Q: An exposed β-sheet edge offers backbone hydrogen bonds, but water already satisfies them. How can a binder compete for such a site, amid a mix of greasy and charged side chains? The target is the THUMP domain of a probable tRNA sulfurtransferase from Moorella thermoacetica, and the binder is a 93-residue minibinder.

Target: EAVARRLQRVFGIVSMSPVATAPLELEAIKKAALAVLKDSPGSTFKVQAQRPNKRFPLTSPEVNQELGAYLLTHSQGQRVDVHHPDRVIHVEIRDEGAYIYSRI

Starting binder: SISMRAHIRGGYSIVVVVRKDKSPKTNGFIARLPFLKKGQGDPLGYVELSDLREIEDAIRKFLYKILPKKDAEAIVKVIMEFVRNAVEELRNQ

Folding the sequences together gives this model.
Amino acid sequence: EAVARRLQRVFGIVSMSPVATAPLELEAIKKAALAVLKDSPGSTFKVQAQRPNKRFPLTSPEVNQELGAYLLTHSQGQRVDVHHPDRVIHVEIRDEGAYIYSRI
Amino acid sequence: SISMRAHIRGGYSIVVVVRKDKSPKTNGFIARLPFLKKGQGDPLGYVELSDLREIEDAIRKFLYKILPKKDAEAIVKVIMEFVRNAVEELRNQ
């Protein structure tokens, strides 16, 4: 937290956030996304997946839908807002693994 | 493992993942650093290193390409503080 506040004062840094890593398995990615959601403030969210790894068996829209549903059913008081979410849950599916993080 | 993401001006990011490693060759840890750009599928660069000086040099080399040197050095300092703290935390486990 103190490191994140210091970074905000440095020209060129917009933010610093924890990142969760997961293997390329949908269930592991869901669990990592839930942990990221629970650690981020707000009551609305949007899932935004990017798939540089085109061999992953779900497309980015399918990942958005699967993770959105999982997060809604495994959290309390959360709603999806695709236009003005309190935060965006980013999911990057790459060859070496998945990275999940939140941006407000 | 212990991980952070630094979001940098211009859509650039550095992810740092530090994990414990048992190999005698790695000084007890490995740091994985993808260097990323918004909208690009592949990392701009990617290193996996177990030497603090090499890690710092890799971060500096990337940041010098995208930021004025003074700003880059400030960011290097903060990221390396994270890396050193993560390595120390992992060694105490």
């Amino acid at each position: 937290e103190a490191v994140a506040r210091r970074l905000q004062r440095v020209f060129g840094i917009v933010s610093m956030s924890p990142v969760a890593t997961a293997p390329l398995e949908l269930e592991a990615i869901k669990k990592a996304a839930l942990a990221v959601l629970k650690d981020s403030p707000g009551s609305t969210f949007k899932v935004q997946a990017q798939r540089p790894n085109k061999r992953f068996p779900l497309t980015s829209p399918e990942v958005n839908q699967e993770l959105g549903a999982y997060l809604l059913t495994h959290s309390q008081g959360q709603r999806v807002d695709v236009h003005h979410p309190d935060r965006v849950i980013h999911v990057e599916i790459r060859d070496e693994g998945a990275y999940i993080y939140s941006r407000i | 493992s212990i991980s952070m993401r630094a979001h940098i001006r211009g859509g650039y990011s550095i992810v740092v993942v530090v994990r414990k490693d048992k190999s005698p060759k790695t000084n007890g840890f490995i740091a994985r650093l993808p260097f990323l750009k918004k909208g690009q599928g592949d990392p701009l660069g990617y290193v996996e290193l177990s030497d603090l000086r090499e890690i710092e040099d890799a971060i500096r080399k990337f940041l010098y390409k995208i930021l004025p040197k003074k700003d880059a050095e400030a960011i290097v300092k903060v990221i390396m503080e994270f890396v050193r703290n993560a390595v120390e935390e992992l060694r105490n486990q």

A: It has to replace that water with well-aligned partners and fit the neighboring surface. All structures here are computed, so every binding effect is a prediction rather than a measurement.

Q: Does the binder's R5I+H7M variant bind more tightly than the start?

A: Yes, it is predicted to bind more tightly. The start has no reliable docking position, whereas the binder's first strand now pairs with the target's sheet. Binder I5 makes a backbone hydrogen bond with target S17 and rests against S17, V19 and Y101, while binder M7 pairs with target V14 and S15. This variant alone cannot divide the credit. It becomes the working design.

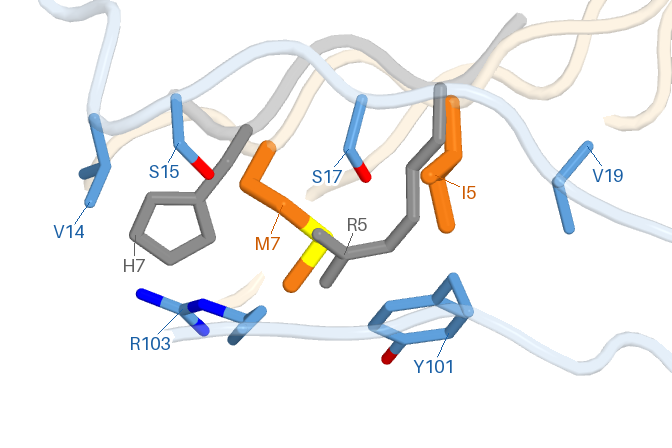
R5I+H7M near target V14, S15, S17, V19 and Y101, with old side chains gray, new ones orange and target residues blue. Dashes in these pictures mark polar contacts in a single prediction; only those that persist from model to model count as bonds in the text.

Q: Can you tell me whether R32Y damages the interface?

A: No, predicted binding likely holds. Arginine, on the binder's third strand, only grazes target Y99, and tyrosine only grazes E96 and Y99, suggesting a peripheral position. Binder G41 gains a backbone bond with target D95, without evident benefit. The working design stays.

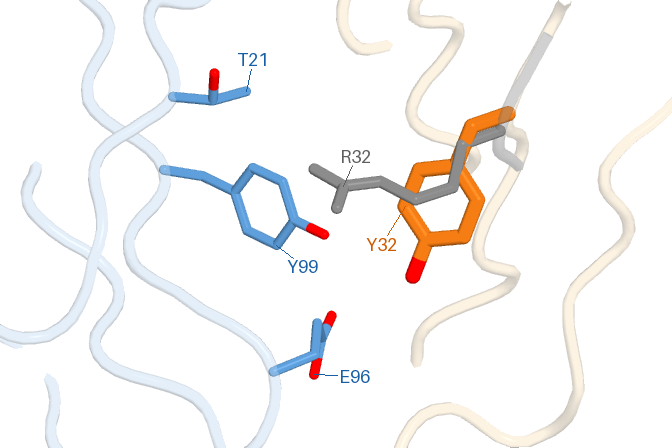
R32Y beside target T21, E96 and Y99.

Q: Does M4L+V15L strengthen the binder's hold?

A: No, modeled binding gets weaker. Binder M4 lies against target M16, and binder V15, on the second strand, against target Y99. With both leucines, no dependable pose emerges. Either substitution could be responsible, and neither is kept.

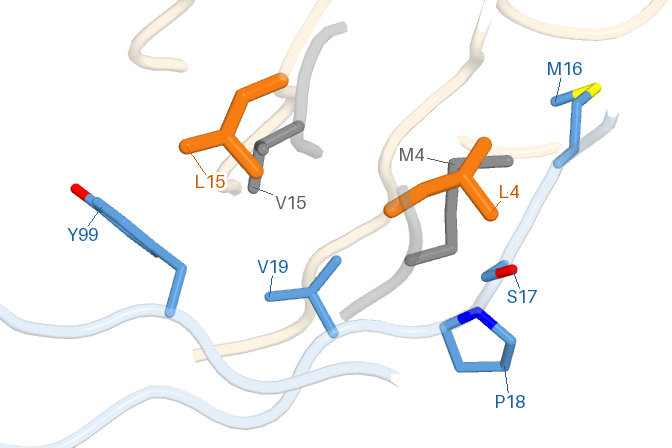
M4L+V15L with target M16, S17, P18, V19 and Y99.

Q: Does the I5L variant bind more tightly than the working design?

A: No, predicted binding is far weaker. Isoleucine fits against target S17, V19 and Y101, but its isomer leaves the binder without a convincing placement. Isoleucine branches at the β-carbon, which favors strand geometry and may supply the shape this patch needs. I5 stays.

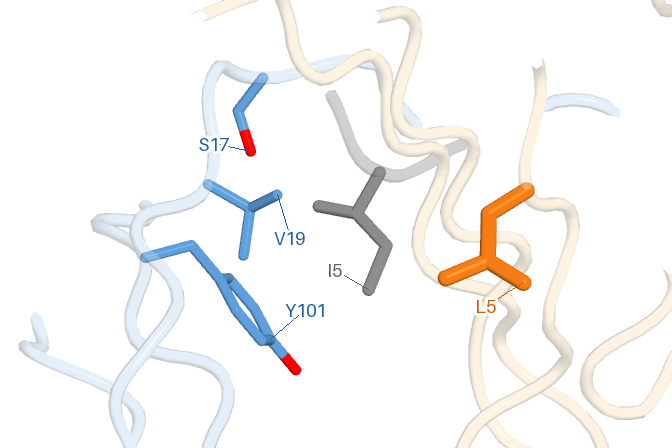
I5L laid onto the earlier design's pose, near target S17, V19 and Y101.

Q: Does V15L on its own harm the interface?

A: Yes, binding likely suffers in the model. Valine contacts target Y99, and leucine here is enough to leave the docking uncertain. The smaller, β-branched residue probably suits this strand position better, and it remains. The effect of M4L alone is still unknown.

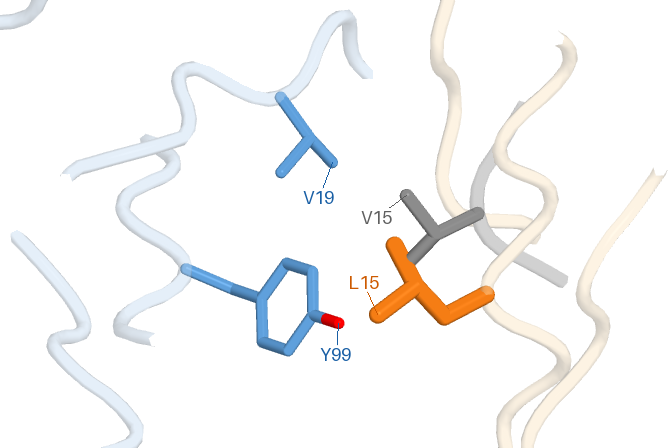
V15L beside target V19 and Y99.

Q: Does I5S give the binder a firmer grip?

A: No, the computed grip weakens, so isoleucine is retained. Serine is small and polar, presumably a poor cover for target V19 and Y101, and again there is no trustworthy pose. The contacts don't explain why leucine costs more than serine.

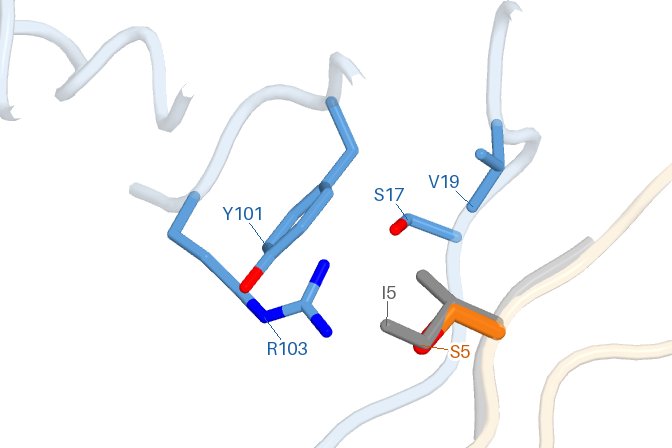
I5S with target S17, V19, Y101 and R103.

Q: Is binding tighter with S3F+D42R?

A: No, predicted binding is essentially unchanged. On the first strand, phenylalanine keeps serine's contact with target V19 and adds T21. In a binder loop, R42 makes a backbone hydrogen bond to target D95, where aspartate has no lasting partner. Binder L36, K37 and G41 gain contacts too, yet extra contacts need not mean a better design. Neither substitution is kept.

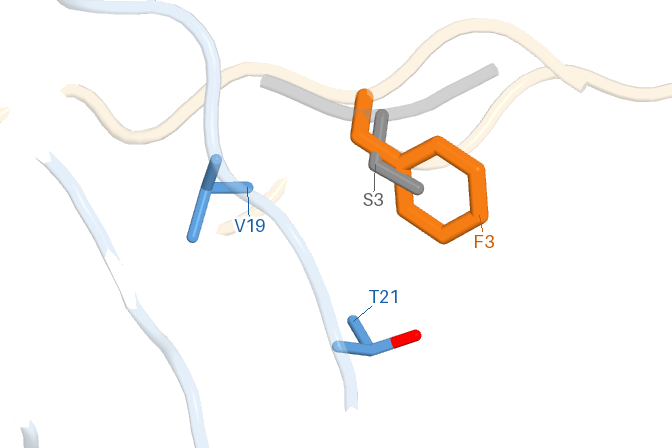
S3F beside target V19 and T21.

Q: Would Q40F+G41E damage the interface?

A: No, binding is expected to hold, though the pose shifts. Both original loop residues merely brush target P52. Binder F40 now makes a backbone hydrogen bond to target R103, while binder E41 forms a salt bridge with target K46, touches Q48 and makes a backbone bond to Q50. Binder V15 moves from target Y99 to Y101. This looks like an even trade, and the working design stands.

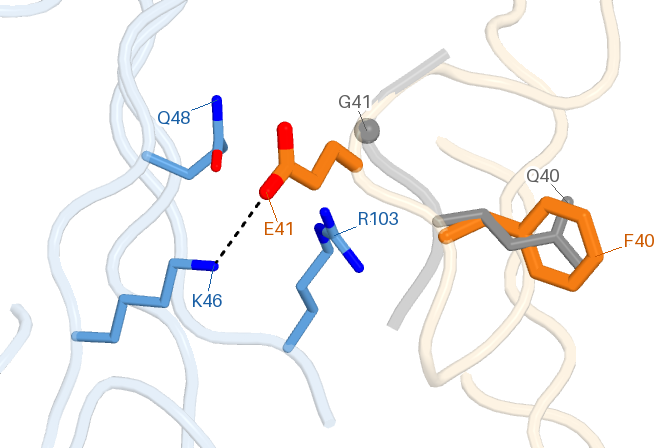
Q40F+G41E near target K46, Q48 and R103, with the old binder laid onto the new pose.

Q: Does M7H strengthen the hold on the target?

A: Yes, it greatly strengthens predicted binding. Histidine keeps methionine's backbone pairing with target V14 and S15, adds hydrogen bonds to S15, E92 and Y101, and lies against Y101. A flat ring may fit there better than a flexible chain. Binder L36, K37 and G41 also engage target Y99, R94 and D95, respectively. This becomes the working design, and since it restores the starting histidine, its advantage over the start belongs to R5I.

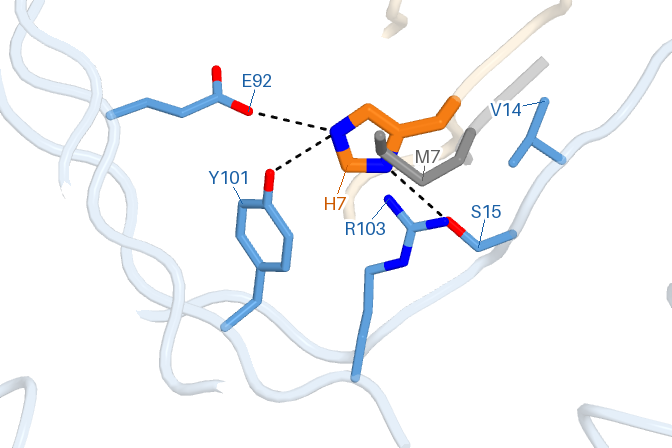
M7H among target V14, S15, E92, Y101 and R103.

Q: Does the R9P+L36F variant bind more tightly?

A: No, computed binding is far weaker, and the pair is dropped. Binder R9, in the loop after the first strand, touches target F11 and G12 and pairs with the G12 backbone. Proline, which lacks an amide hydrogen, instead touches target I13. Binder H7 loses its bonds to target V14, S15 and E92, while binder residue 36 meets target R94 and Y99 either way. Proline may disturb the strand pairing, but its share is not isolated.

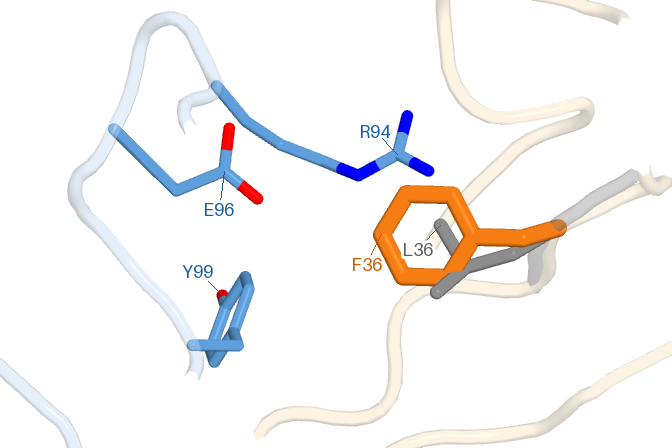
L36F near target R94, E96 and Y99, with the old binder laid onto the new pose.

Q: Does L36F alone hurt the interface?

A: Yes, modeled binding likely suffers badly, even without the proline. This third-strand position still contacts target R94 and Y99, but binder K37 and D42 lose their backbone bonds to target R94 and D95. The bulkier ring plausibly pushes the adjoining loop out of place. Leucine stays.

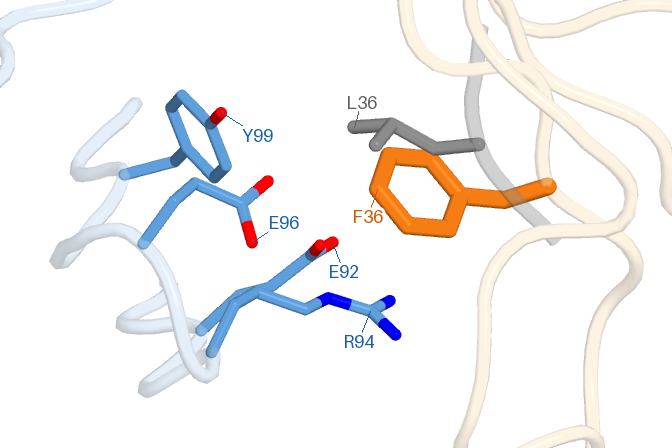
L36F with target E92, R94, E96 and Y99.

Q: Does P34V+G41R improve the binder's hold?

A: No, the predicted hold gets much weaker. Binder P34, on the third strand, skims target E96 and Y99, and binder G41 pairs with the target D95 backbone. Neither replacement keeps a steady contact, and binder H7 loses its bonds to target S15 and E92. The loop may need glycine's flexibility in this pose, though losing proline could matter too. Both substitutions are discarded.

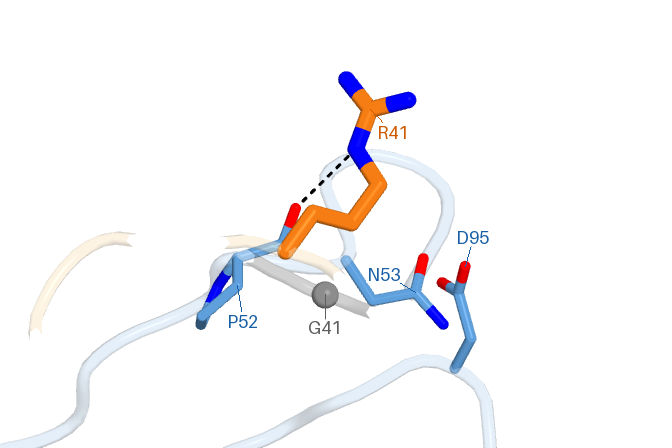
G41R near target P52, N53 and D95.

Q: Does the I75A variant bind more tightly?

A: Yes, tighter binding is predicted. Isoleucine, on the binder's second helix, contacts target G12 and I13. Alanine keeps only I13, but binder L67 now reaches target G12, and binder V78 reaches target I13. A smaller side chain seems to let its neighbors settle closer. I75A joins the working design.

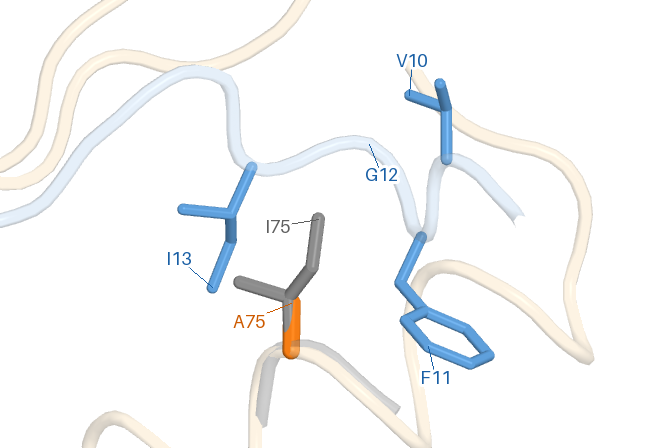
I75A beside target V10, F11, G12 and I13.

Q: Can you tell me whether A6F+Y46I damages the interface?

A: No, it likely benefits binding in the model. Binder A6 hardly reaches target S15 and M16, whereas phenylalanine rests on M16, a commonly favorable pairing of ring and sulfur-bearing chain. On the binder's fourth strand, I46 meets target E96, where tyrosine has no stable contact. Binder M4 and P43 gain packing, although binder V78 leaves target M16. Both substitutions are carried forward, their separate contributions unresolved.

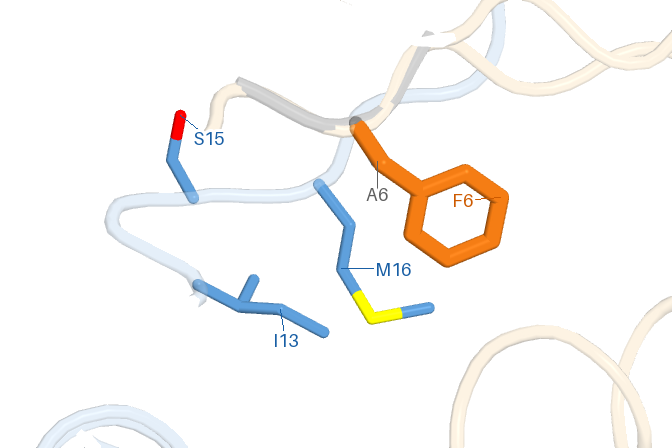
A6F with target I13, S15 and M16.

Q: Does H7F strengthen the grip?

A: No, predicted binding stays roughly where it is. Phenylalanine preserves the backbone pairing and gives up histidine's hydrogen bonds to target S15 and Y101, while lying against S15, Y101 and R103. Broader packing may offset the lost bonds, or ring shape may matter more than polarity. Histidine remains.

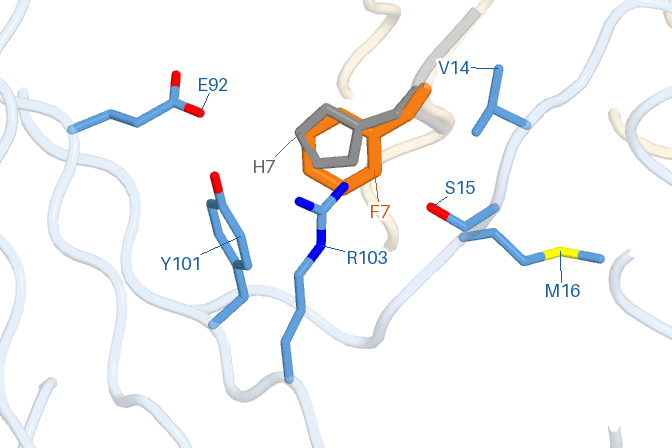
H7F among target V14, S15, Y101 and R103.

Q: Is binding tighter with G39E+G41N?

A: No, it is predicted to be weaker, so neither is adopted. Binder residue 39 loses its faint touch on target P52, and binder residue 41 trades backbone pairing with target D95 for contact with P52. Binder L36 also leaves target Y99, and binder D42 loses its bond to target D95. The glycines may permit a loop shape that suits this surface, but neither is tested alone.

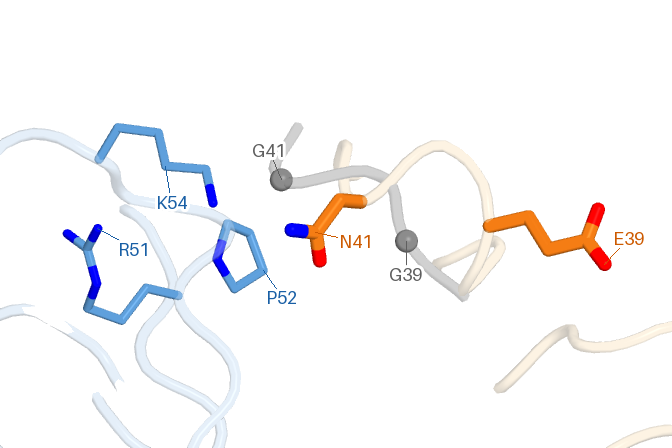
G39E+G41N near target R51, P52 and K54, with the old binder laid onto the new pose.

Q: Which design comes out best overall?

A: The one carrying R5I+A6F+Y46I+I75A, which is predicted to bind far better than the start and has a confidently modeled interface.

Its sequence: SISMIFHIRGGYSIVVVVRKDKSPKTNGFIARLPFLKKGQGDPLGIVELSDLREIEDAIRKFLYKILPKKDAEAAVKVIMEFVRNAVEELRNQ

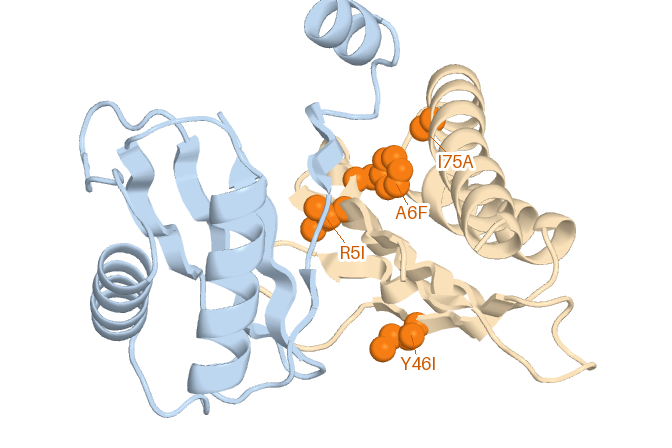
The whole final complex, with the target pale blue, the binder pale orange and side chains that differ from the start as orange spheres.

Q: So what does this target want from a binder?

A: The predictions favor a strand that pairs with the target's edge from V14 to V19, through binder positions 3, 5 and 7. Position 5 does best with β-branched, hydrophobic isoleucine, and position 7 with a flat ring, histidine or phenylalanine, against target Y101. Binder F6 and I46 are favored together, over target M16 and E96.

Around that strand, they favor modest bulk: binder V15 and L36 against target Y99, and a small binder A75 against target I13. They also favor keeping the backbone bonds from binder R9 to target G12, and from the binder's glycine-rich loop to target R94 and D95.

In the binder, they argue against arginine, leucine or serine at 5, methionine at 7, leucine at 15 and phenylalanine at 36. Replacing G41 also calls for caution, since every pair of substitutions that includes it either weakens predicted binding or shifts the pose for no gain.